The target was an HAD-IB family hydrolase from Cytophagales.

Target sequence: MVEKSRLALFDFDGTITTGDTFIPFIKYVRGKFTFWKGAILLSPYIVLYAIGAYPNWKLKQKFIRKYFKGMELAELEKYGKSFAKDILPGMIRSKAIEEINELNSLEYQLFIVTASHRSWILPWAEKFGFKVISTEWEVSNGRITGKLEGMNCYGEEKKSRIYNDLDLNSFEHIVGYGDTDGDIPMLSLCKKTKFKPFR

Starting minibinder sequence: QLTEEEKERRRKLRRVLRSLKDSQAAAEAIKVDLRRRARSSSGGGPEDYEYIFEAVEEYMESASEVIRIIRKRLRQ

Predicted starting complex, target first:
């Protein structure tokens, strides 16, 4: 008898990690002074977002454009590898590692589904056997343009991306791990869900 | 009919709108002063103010766009 595969879907920021990783990555690459100067210049958009009147993906594009436009993709990946080695481990929840190790012992197929970019997540994630579904950044002539490539991997888009990358009917057991309302569509695909599980 | 949550959001939007308009007026005054100082002083030269002038211009553009978004939202 061939047993059906087992699937685990993880949000990354706030779920596996103690918090957001995008801002720490910006500070790592550009420095704290440059980060805060840029944030002040974008503050009208940040305020509009905070009161619910500006979409997250548009604000994200403003940040990508401000701090990364014109950077070579190879350079971004180099920073991502060093960030994943030097900074990211201190942000990983120990309870998340325990669960990941248990799921691996049970031969679960592991996916991270995240609005963050793979460049700083994948170097860490692949050590645990994760595949990554993430927000992609537009690249032209090897350089970051400041735009997203396609949709922000958040909310309903997480659900859509999972459907496009996986045949969910082939899995007997699907468990999901999330932290925010943006994870609800992903979690709706799972027979078991754990909300804010590693806190 | 607007919910209480929507009424509160509209109040916040109106406060932000006024604040942004006030900040643009202040930023314009700063620009004028920076231009005057750059012309009248040879000690620092225009390049010493260029960074600040460009930052003020960028802020004003961001504020203008957000003001347009708020006005559109409030007309709904």
């Amino acid at each position: 008898m061939v047993e059906k595969s087992r699937l685990a879907l993880f949000d990354f920021d706030g779920t596996i990690t103690t918090g957001d990783t995008f801002i720490p990555f910006i500070k790592y690459v550009r420095g704290k002074f440059t980060f805060w100067k840029g944030a002040i210049l974008l503050s009208p958009y940040i305020v509009l977002y905070a009161i619910g009147a500006y979409p997250n993906w548009k604000l994200k594009q403003k940040f990508i454009r401000k701090y990364f436009k014109g950077m070579e993709l190879a350079e971004l990946e180099k920073y991502g590898k060093s960030f994943a080695k030097d900074i990211l481990p201190g942000m990983i929840r120990s309870k998340a590692i325990e669960e990941i190790n248990e799921l691996n012992s049970l031969e679960y197929q592991l996916f991270i589904v995240t609005a963050s970019h793979r460049s700083w997540i994948l170097p860490w994630a692949e050590k645990f056997g994760f595949k990554v579904i993430s927000t992609e950044w537009e690249v032209s002539n090897g350089r970051i343009t400041g735009k997203l490539e396609g949709m922000n991997c958040y909310g309903e888009e997480k659900k859509s991306r999972i459907y496009n990358d996986l045949d969910l009917n082939s899995f007997e057991h699907i468990v999901g791990y999330g932290d925010t309302d943006g994870d609800i569509p992903m979690l709706s695909l799972c027979k078991k869900t754990k909300f804010k599980p590693f806190r | 009919q607007l919910t209480e949550e929507e009424k509160e959001r509209r109040r916040k939007l109106r406060r932000v709108l006024r604040s942004l308009k006030d900040s643009q007026a202040a930023a314009e005054a700063i620009k004028v002063d920076l231009r005057r100082r750059a012309r009248s002083s040879s000690g620092g030269g225009p390049e010493d103010y260029e960074y600040i002038f460009e930052a003020v211009e960028e802020y004003m553009e961001s504020a203008s766009e957000v003001i347009r978004i708020i006005r559109k939202r409030l007309r709904q």

All structures and binding outcomes described here were estimated by computer, and none was measured.

## Round 1: Position 62

The substitution p.Ser62Val was made in the binder's second helix. Ser62 had no assignable contacts, because the starting design could not be placed reliably on the target. The variant ranked about the same, remained without a dependable pose, and was set aside.

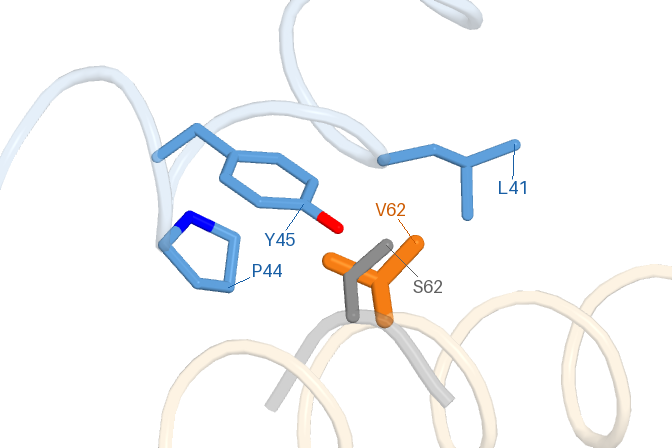
The p.Ser62Val site near target Leu41, Pro44 and Tyr45, with the old side chain gray, the new one orange and target residues blue. Throughout, dashed lines are the polar contacts of just the one model drawn; the text goes by what most predictions agree on, which may be fewer bonds.

## Round 2: Position 65

In the same helix, p.Glu65Trp exchanged an acid with no established partner for a large aromatic ring. This design ranked worse than the start and was dropped. Its placement was also uncertain, so no contact could explain the decline.

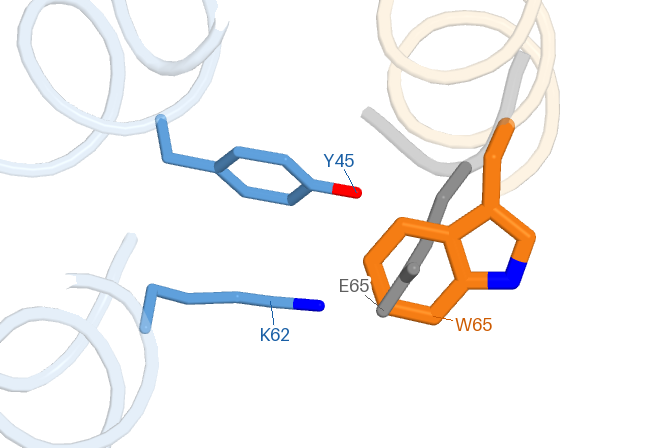
The p.Glu65Trp substitution with target Tyr45 and Lys62.

## Round 3: Position 66

The substitution p.Val66Leu lengthened the neighboring side chain, whose contacts were likewise unknown. It was expected to hurt binding, for reasons the unsettled pose did not reveal. The starting sequence remained the best design so far.

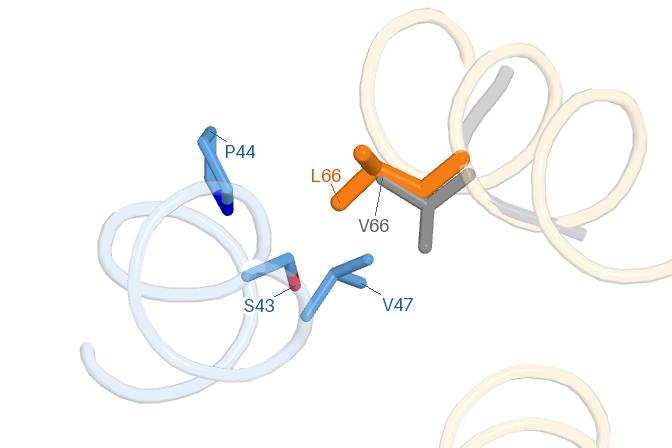
The p.Val66Leu site by target Ser43, Pro44 and Val47, with the old binder superimposed on the new pose.

## Round 4: Positions 9 and 65

This round combined p.Arg9Met in the first helix with p.Glu65Asp in the second; neither original residue had a defined partner. The variant was a far better predicted binder and became the best design so far.

A well-defined pose now appeared. Met9 lay against target Ile51 and the adjoining loop residues Gly52 and Ala53, while Asp65 packed against target Tyr45 and hydrogen-bonded to it. Methionine probably suited that nonpolar patch better than charged arginine, and the shorter acid may have met the tyrosine more readily. Their separate contributions were unknown.

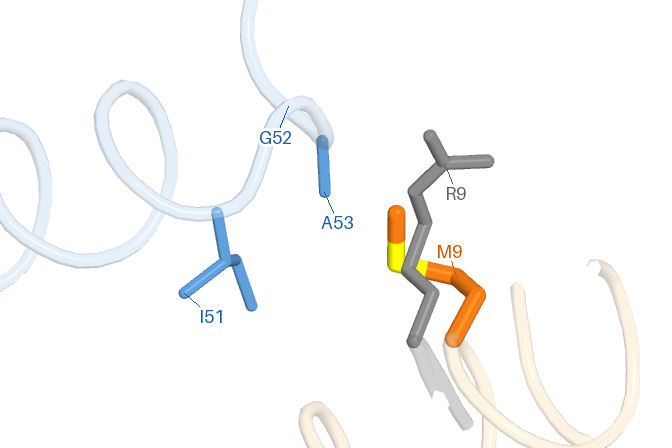
The p.Arg9Met substitution with target Ile51, Gly52 and Ala53.

## Round 5: Positions 12, 63 and 73

Next came p.Lys12Asn, p.Ala63Ser and p.Arg73Tyr. Lys12, in the first helix, had rested on target Ile51, while Ala63 and Arg73, in the second, had only grazed target Pro44 and Ala53, respectively. The combination ranked far worse and was discarded. The pose became unreliable, perhaps partly because asparagine lacks lysine's long hydrocarbon stem, although any of the three could have been responsible.

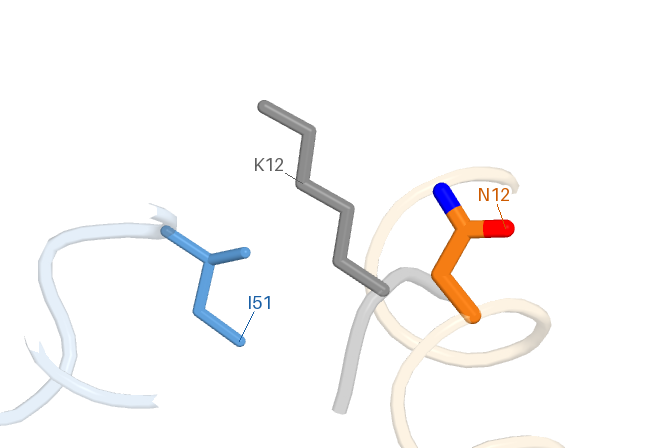
The p.Lys12Asn substitution beside target Ile51.

## Round 6: Position 20

The substitution p.Leu20Gly removed a first-helix side chain that had packed against target Pro44. The resulting design was predicted to bind more weakly, so leucine stayed. Gly20 made no lasting contact, and Met9 lost its hold on target Ile51. Glycine probably both uncovered the proline ring and loosened the helix.

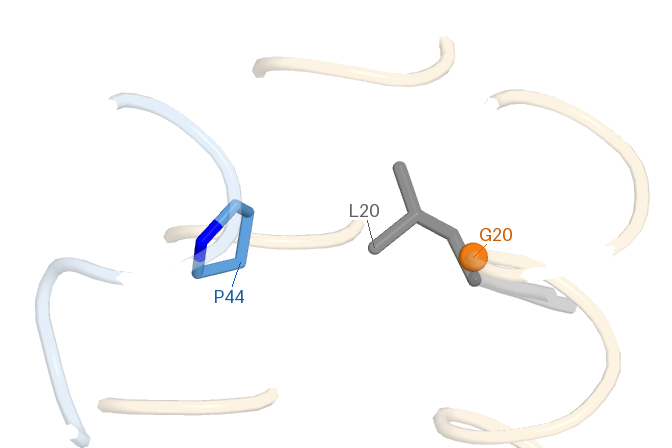
The p.Leu20Gly substitution beside target Pro44.

## Round 7: Positions 63, 70 and 73

The second helix received p.Ala63Leu, p.Ile70Ser and p.Arg73Asn. Ile70 had sat against target Leu48, whereas Ala63 and Arg73 had only brushed Pro44 and Ala53. Together the substitutions were predicted to destabilize the complex, and none was kept.

Leu63 now packed on target Pro44, Asn73 hydrogen-bonded to the backbone of Ala53, and binder Tyr59 reached Leu41. However, Ser70 scarcely met Leu48, Met9 left Ile51 and Gly52, and Leu20 left Pro44. The lost nonpolar packing apparently outweighed the new contacts.

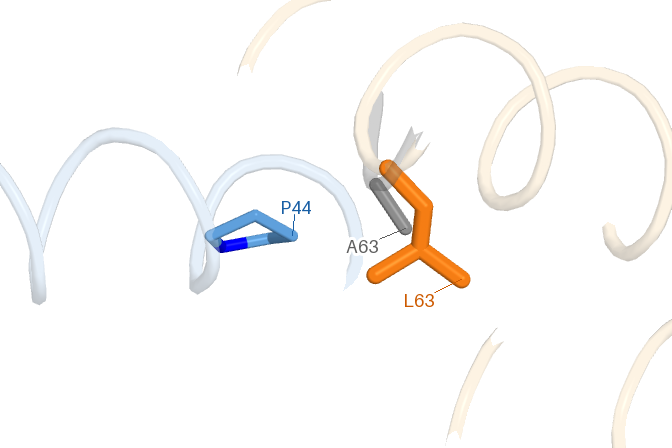
The p.Ala63Leu substitution beside target Pro44.

## Round 8: Positions 20, 65 and 66

Here p.Leu20Phe accompanied p.Asp65Phe and p.Val66Ala. Leu20 had covered target Pro44, Asp65 had hydrogen-bonded to Tyr45, and Val66 had nestled among Pro44, Tyr45 and Leu48. The variant was a much poorer predicted binder and was rejected. No trustworthy pose survived. Phenylalanine could not reproduce the aspartate's hydrogen bond, but the changes in size at the other positions may also have mattered.

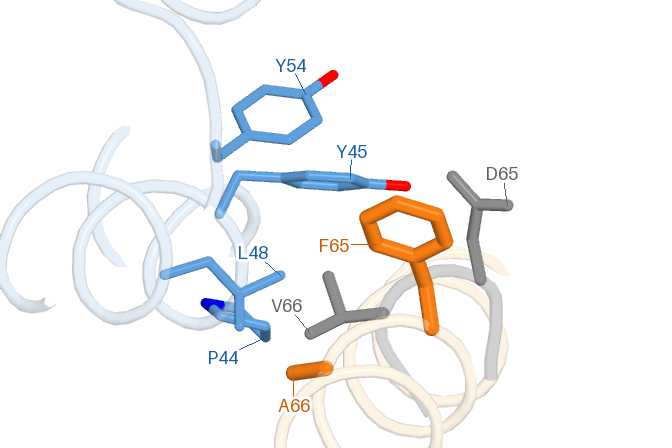
The p.Asp65Phe and p.Val66Ala substitutions with target Pro44, Tyr45, Leu48 and Tyr54.

## Round 9: Positions 20 and 66

The pair p.Leu20Trp and p.Val66Ile enlarged two residues that had both packed on target Pro44, with Val66 also meeting Tyr45 and Leu48. Compared with the best design so far, this one ranked far worse and went no further. Its placement was uncertain, possibly because one or both larger side chains crowded the proline.

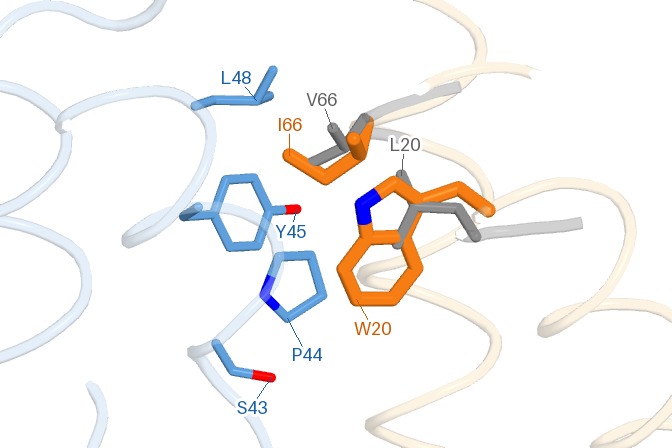
The p.Val66Ile and p.Leu20Trp substitutions with target Ser43, Pro44, Tyr45 and Leu48.

## Round 10: Position 66

The substitution p.Val66Leu was tried again, now in a design where valine sat against target Pro44, Tyr45 and Leu48. It was expected to hurt binding greatly, and valine was retained. This change alone abolished the defined pose. Since both residues are hydrophobic, leucine's greater length and different branching were the likely problem.

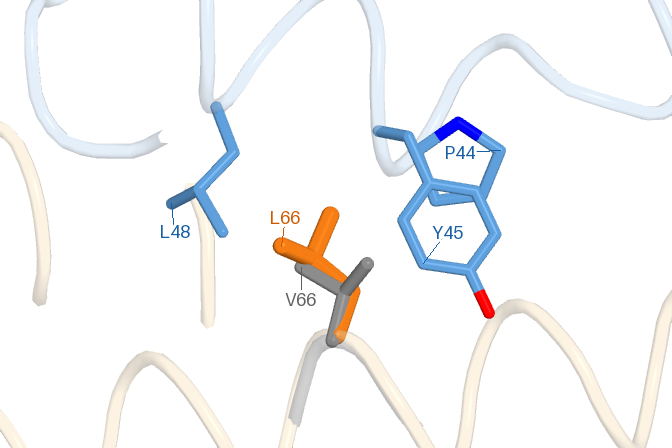
The p.Val66Leu site with target Pro44, Tyr45 and Leu48, the variant overlaid on the earlier design's pose.

## Round 11: Position 66

With p.Val66Ala, the side chain among target Pro44, Tyr45 and Leu48 was shortened. The design was predicted to bind more weakly and was not adopted. Ala66 still met Pro44 and Leu48 but missed Tyr45, and Met9 slipped off target Ile51. Alanine seemed to underfill a site that leucine overfilled.

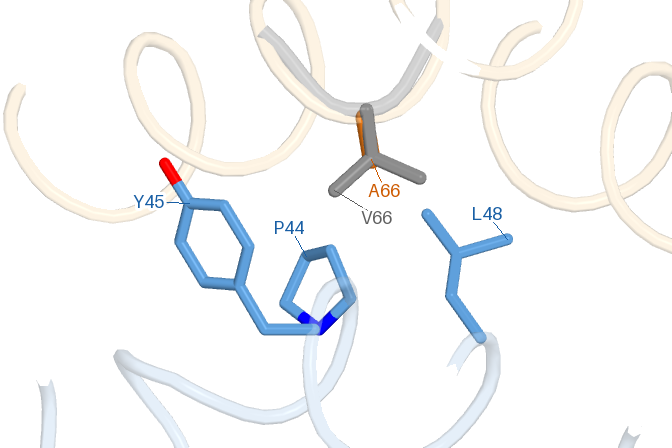
The p.Val66Ala substitution with target Pro44, Tyr45 and Leu48.

## Round 12: Position 62

The substitution p.Ser62Asn replaced a serine that had hydrogen-bonded to the backbone of target Leu41 and packed on Pro44 and Tyr45. It was predicted to stabilize the complex, giving a new best design so far. Asn62 kept the hydrogen bond and the Tyr45 contact but lost Pro44. Its amide may have reached the backbone with better geometry, though the contacts alone did not explain the gain.

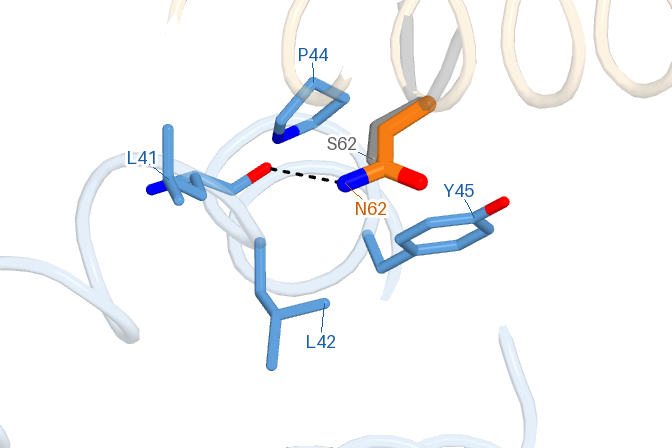
The p.Ser62Asn substitution with target Leu41, Leu42, Pro44 and Tyr45.

## Round 13: Position 55

Earlier in the second helix, p.Ala55Ser added a hydroxyl to a residue that had rested on target Leu41. This variant ranked better and became the best design so far. Ser55 made only glancing contact with Leu41, so packing did not account for the result. A polar group may have been more at home near target Lys37.

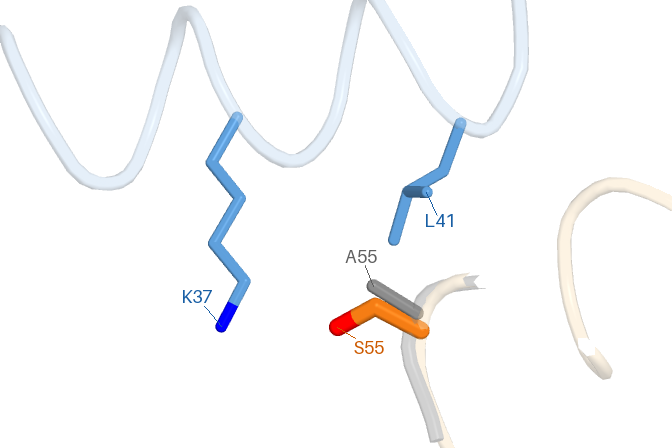
The p.Ala55Ser substitution with target Lys37 and Leu41.

## Round 14: Position 34

The substitution p.Leu34Gly removed a first-helix side chain that had no consistent contact with the target. Predicted binding was essentially unchanged, and leucine was kept. Gly34 also made no contact, which probably explained why the exchange mattered less here than at position 20.

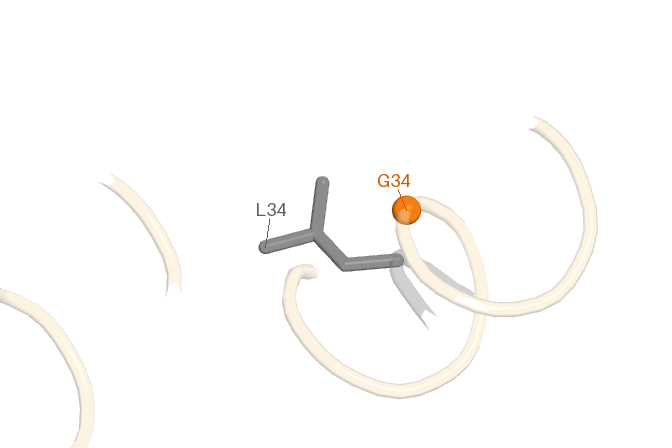
The p.Leu34Gly site, with no target residue close enough to be drawn.

## Round 15: Positions 19, 51 and 55

This round joined p.Ser19Ala in the first helix with p.Tyr51Glu and p.Ser55Asp in the second. Ser19 had lacked a steady partner, Tyr51 had packed against and hydrogen-bonded to target Lys37, and Ser55 had skimmed Leu41. The variant was predicted to bind more tightly and took over as the best design so far.

Glu51 and Asp55 both formed salt bridges with target Lys37. Asp55 and binder Glu58 also packed on Leu41, and Asn62 gained contact with Pro44, while Ala19 stayed out of the interface. Pairing acids with the positive lysine was the likeliest benefit, although no substitution was tested alone.

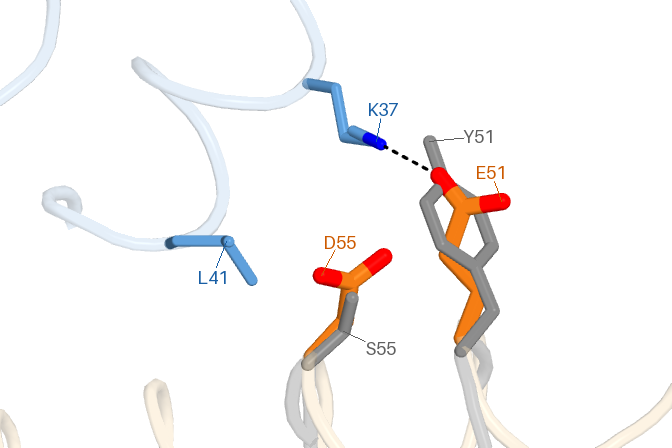
The p.Ser55Asp and p.Tyr51Glu substitutions with target Lys37 and Leu41.

## Round 16: Positions 13 and 58

The substitutions p.Leu13Ala and p.Glu58Asp shortened one side chain in each helix. Leu13 had lightly touched target Leu48, Ile51 and Ala53; Glu58 had lain against Leu41 and formed a salt bridge with target Lys66. The result was a poorer predicted binder and was not carried forward.

Asp58 preserved the salt bridge but lost Leu41, Ala13 merely brushed target Ile51, and Met9 came away from Ile51 and Gly52. Keeping the charge apparently did not compensate for reduced packing at one or both ends of the interface.

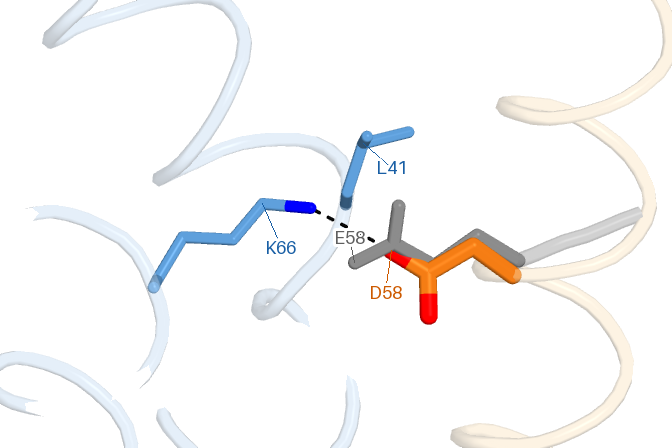
The p.Glu58Asp substitution with target Leu41 and Lys66.

## Round 17: Positions 51 and 55

The substitutions p.Glu51Trp and p.Asp55Ile put hydrophobic residues in place of the acids paired with target Lys37, of which Asp55 had also packed on Leu41. They were predicted to destabilize the complex severely and were discarded.

Trp51 found no steady partner, and Ile55 only grazed Lys37 and Leu41. Binder Tyr59 also lost Leu41, and Asn62 lost Pro44. Removing the salt bridges probably loosened this end of the helix.

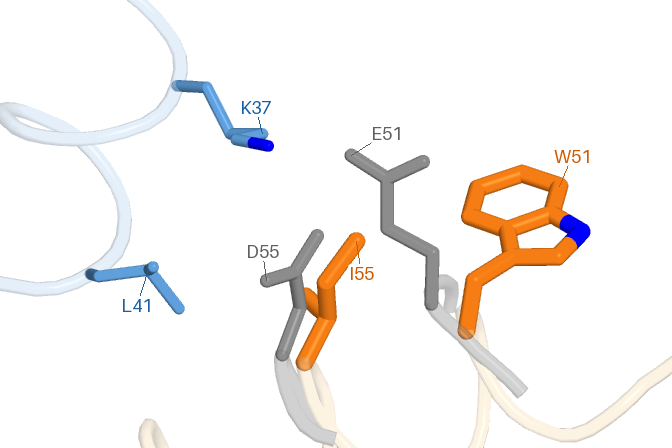
The p.Asp55Ile and p.Glu51Trp substitutions with target Lys37 and Leu41.

## What the predictions favored

The best design overall came from round 15. It carried p.Arg9Met, p.Ser19Ala, p.Tyr51Glu, p.Ala55Asp, p.Ser62Asn and p.Glu65Asp, ranked far better than the start, and had a confidently predicted interface.

Final sequence: QLTEEEKEMRRKLRRVLRALKDSQAAAEAIKVDLRRRARSSSGGGPEDYEEIFEDVEEYMENASDVIRIIRKRLRQ

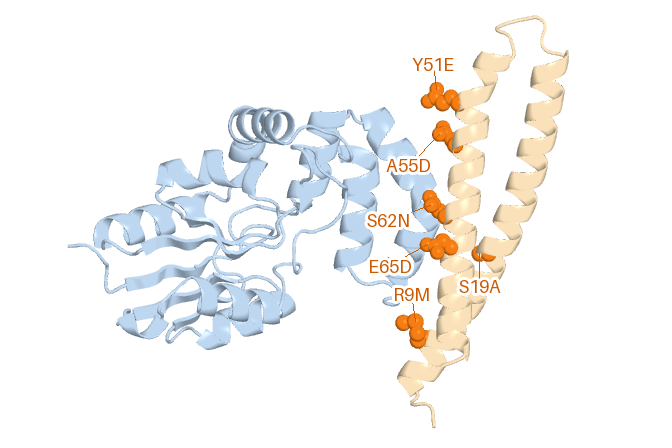
The final complex, with the target pale blue, the binder pale orange and the side chains that differ from the start as orange spheres.

The predictions favored closely fitted nonpolar packing along the target's helical surface from Leu41 to Ile51. From the binder's first helix, Met9 and Lys12 covered target Ile51, Val16 met Val47, and Leu20 met Pro44. From the second, Tyr59 lay on target Leu41 and Pro44, Ile69 and Ile70 covered Leu48, and Val66 fitted among Pro44, Tyr45 and Leu48. Val16, Tyr59 and Ile69 were never varied, so their preferences remained untested.

Around this core, the favored residues were polar: acids at binder positions 51 and 55 for target Lys37, glutamate at 58 to reach both Leu41 and Lys66, asparagine at 62 for the Leu41 backbone, and aspartate at 65 for Tyr45.

The predictions argued against a larger or smaller residue at binder position 66 and against glycine at 20. With less certainty, because the substitutions came in groups, they also disfavored aromatic rings at 20, a small polar residue at 70, shorter side chains at 12, 13 and 58, and hydrophobic replacements for the acids at 51, 55 and 65.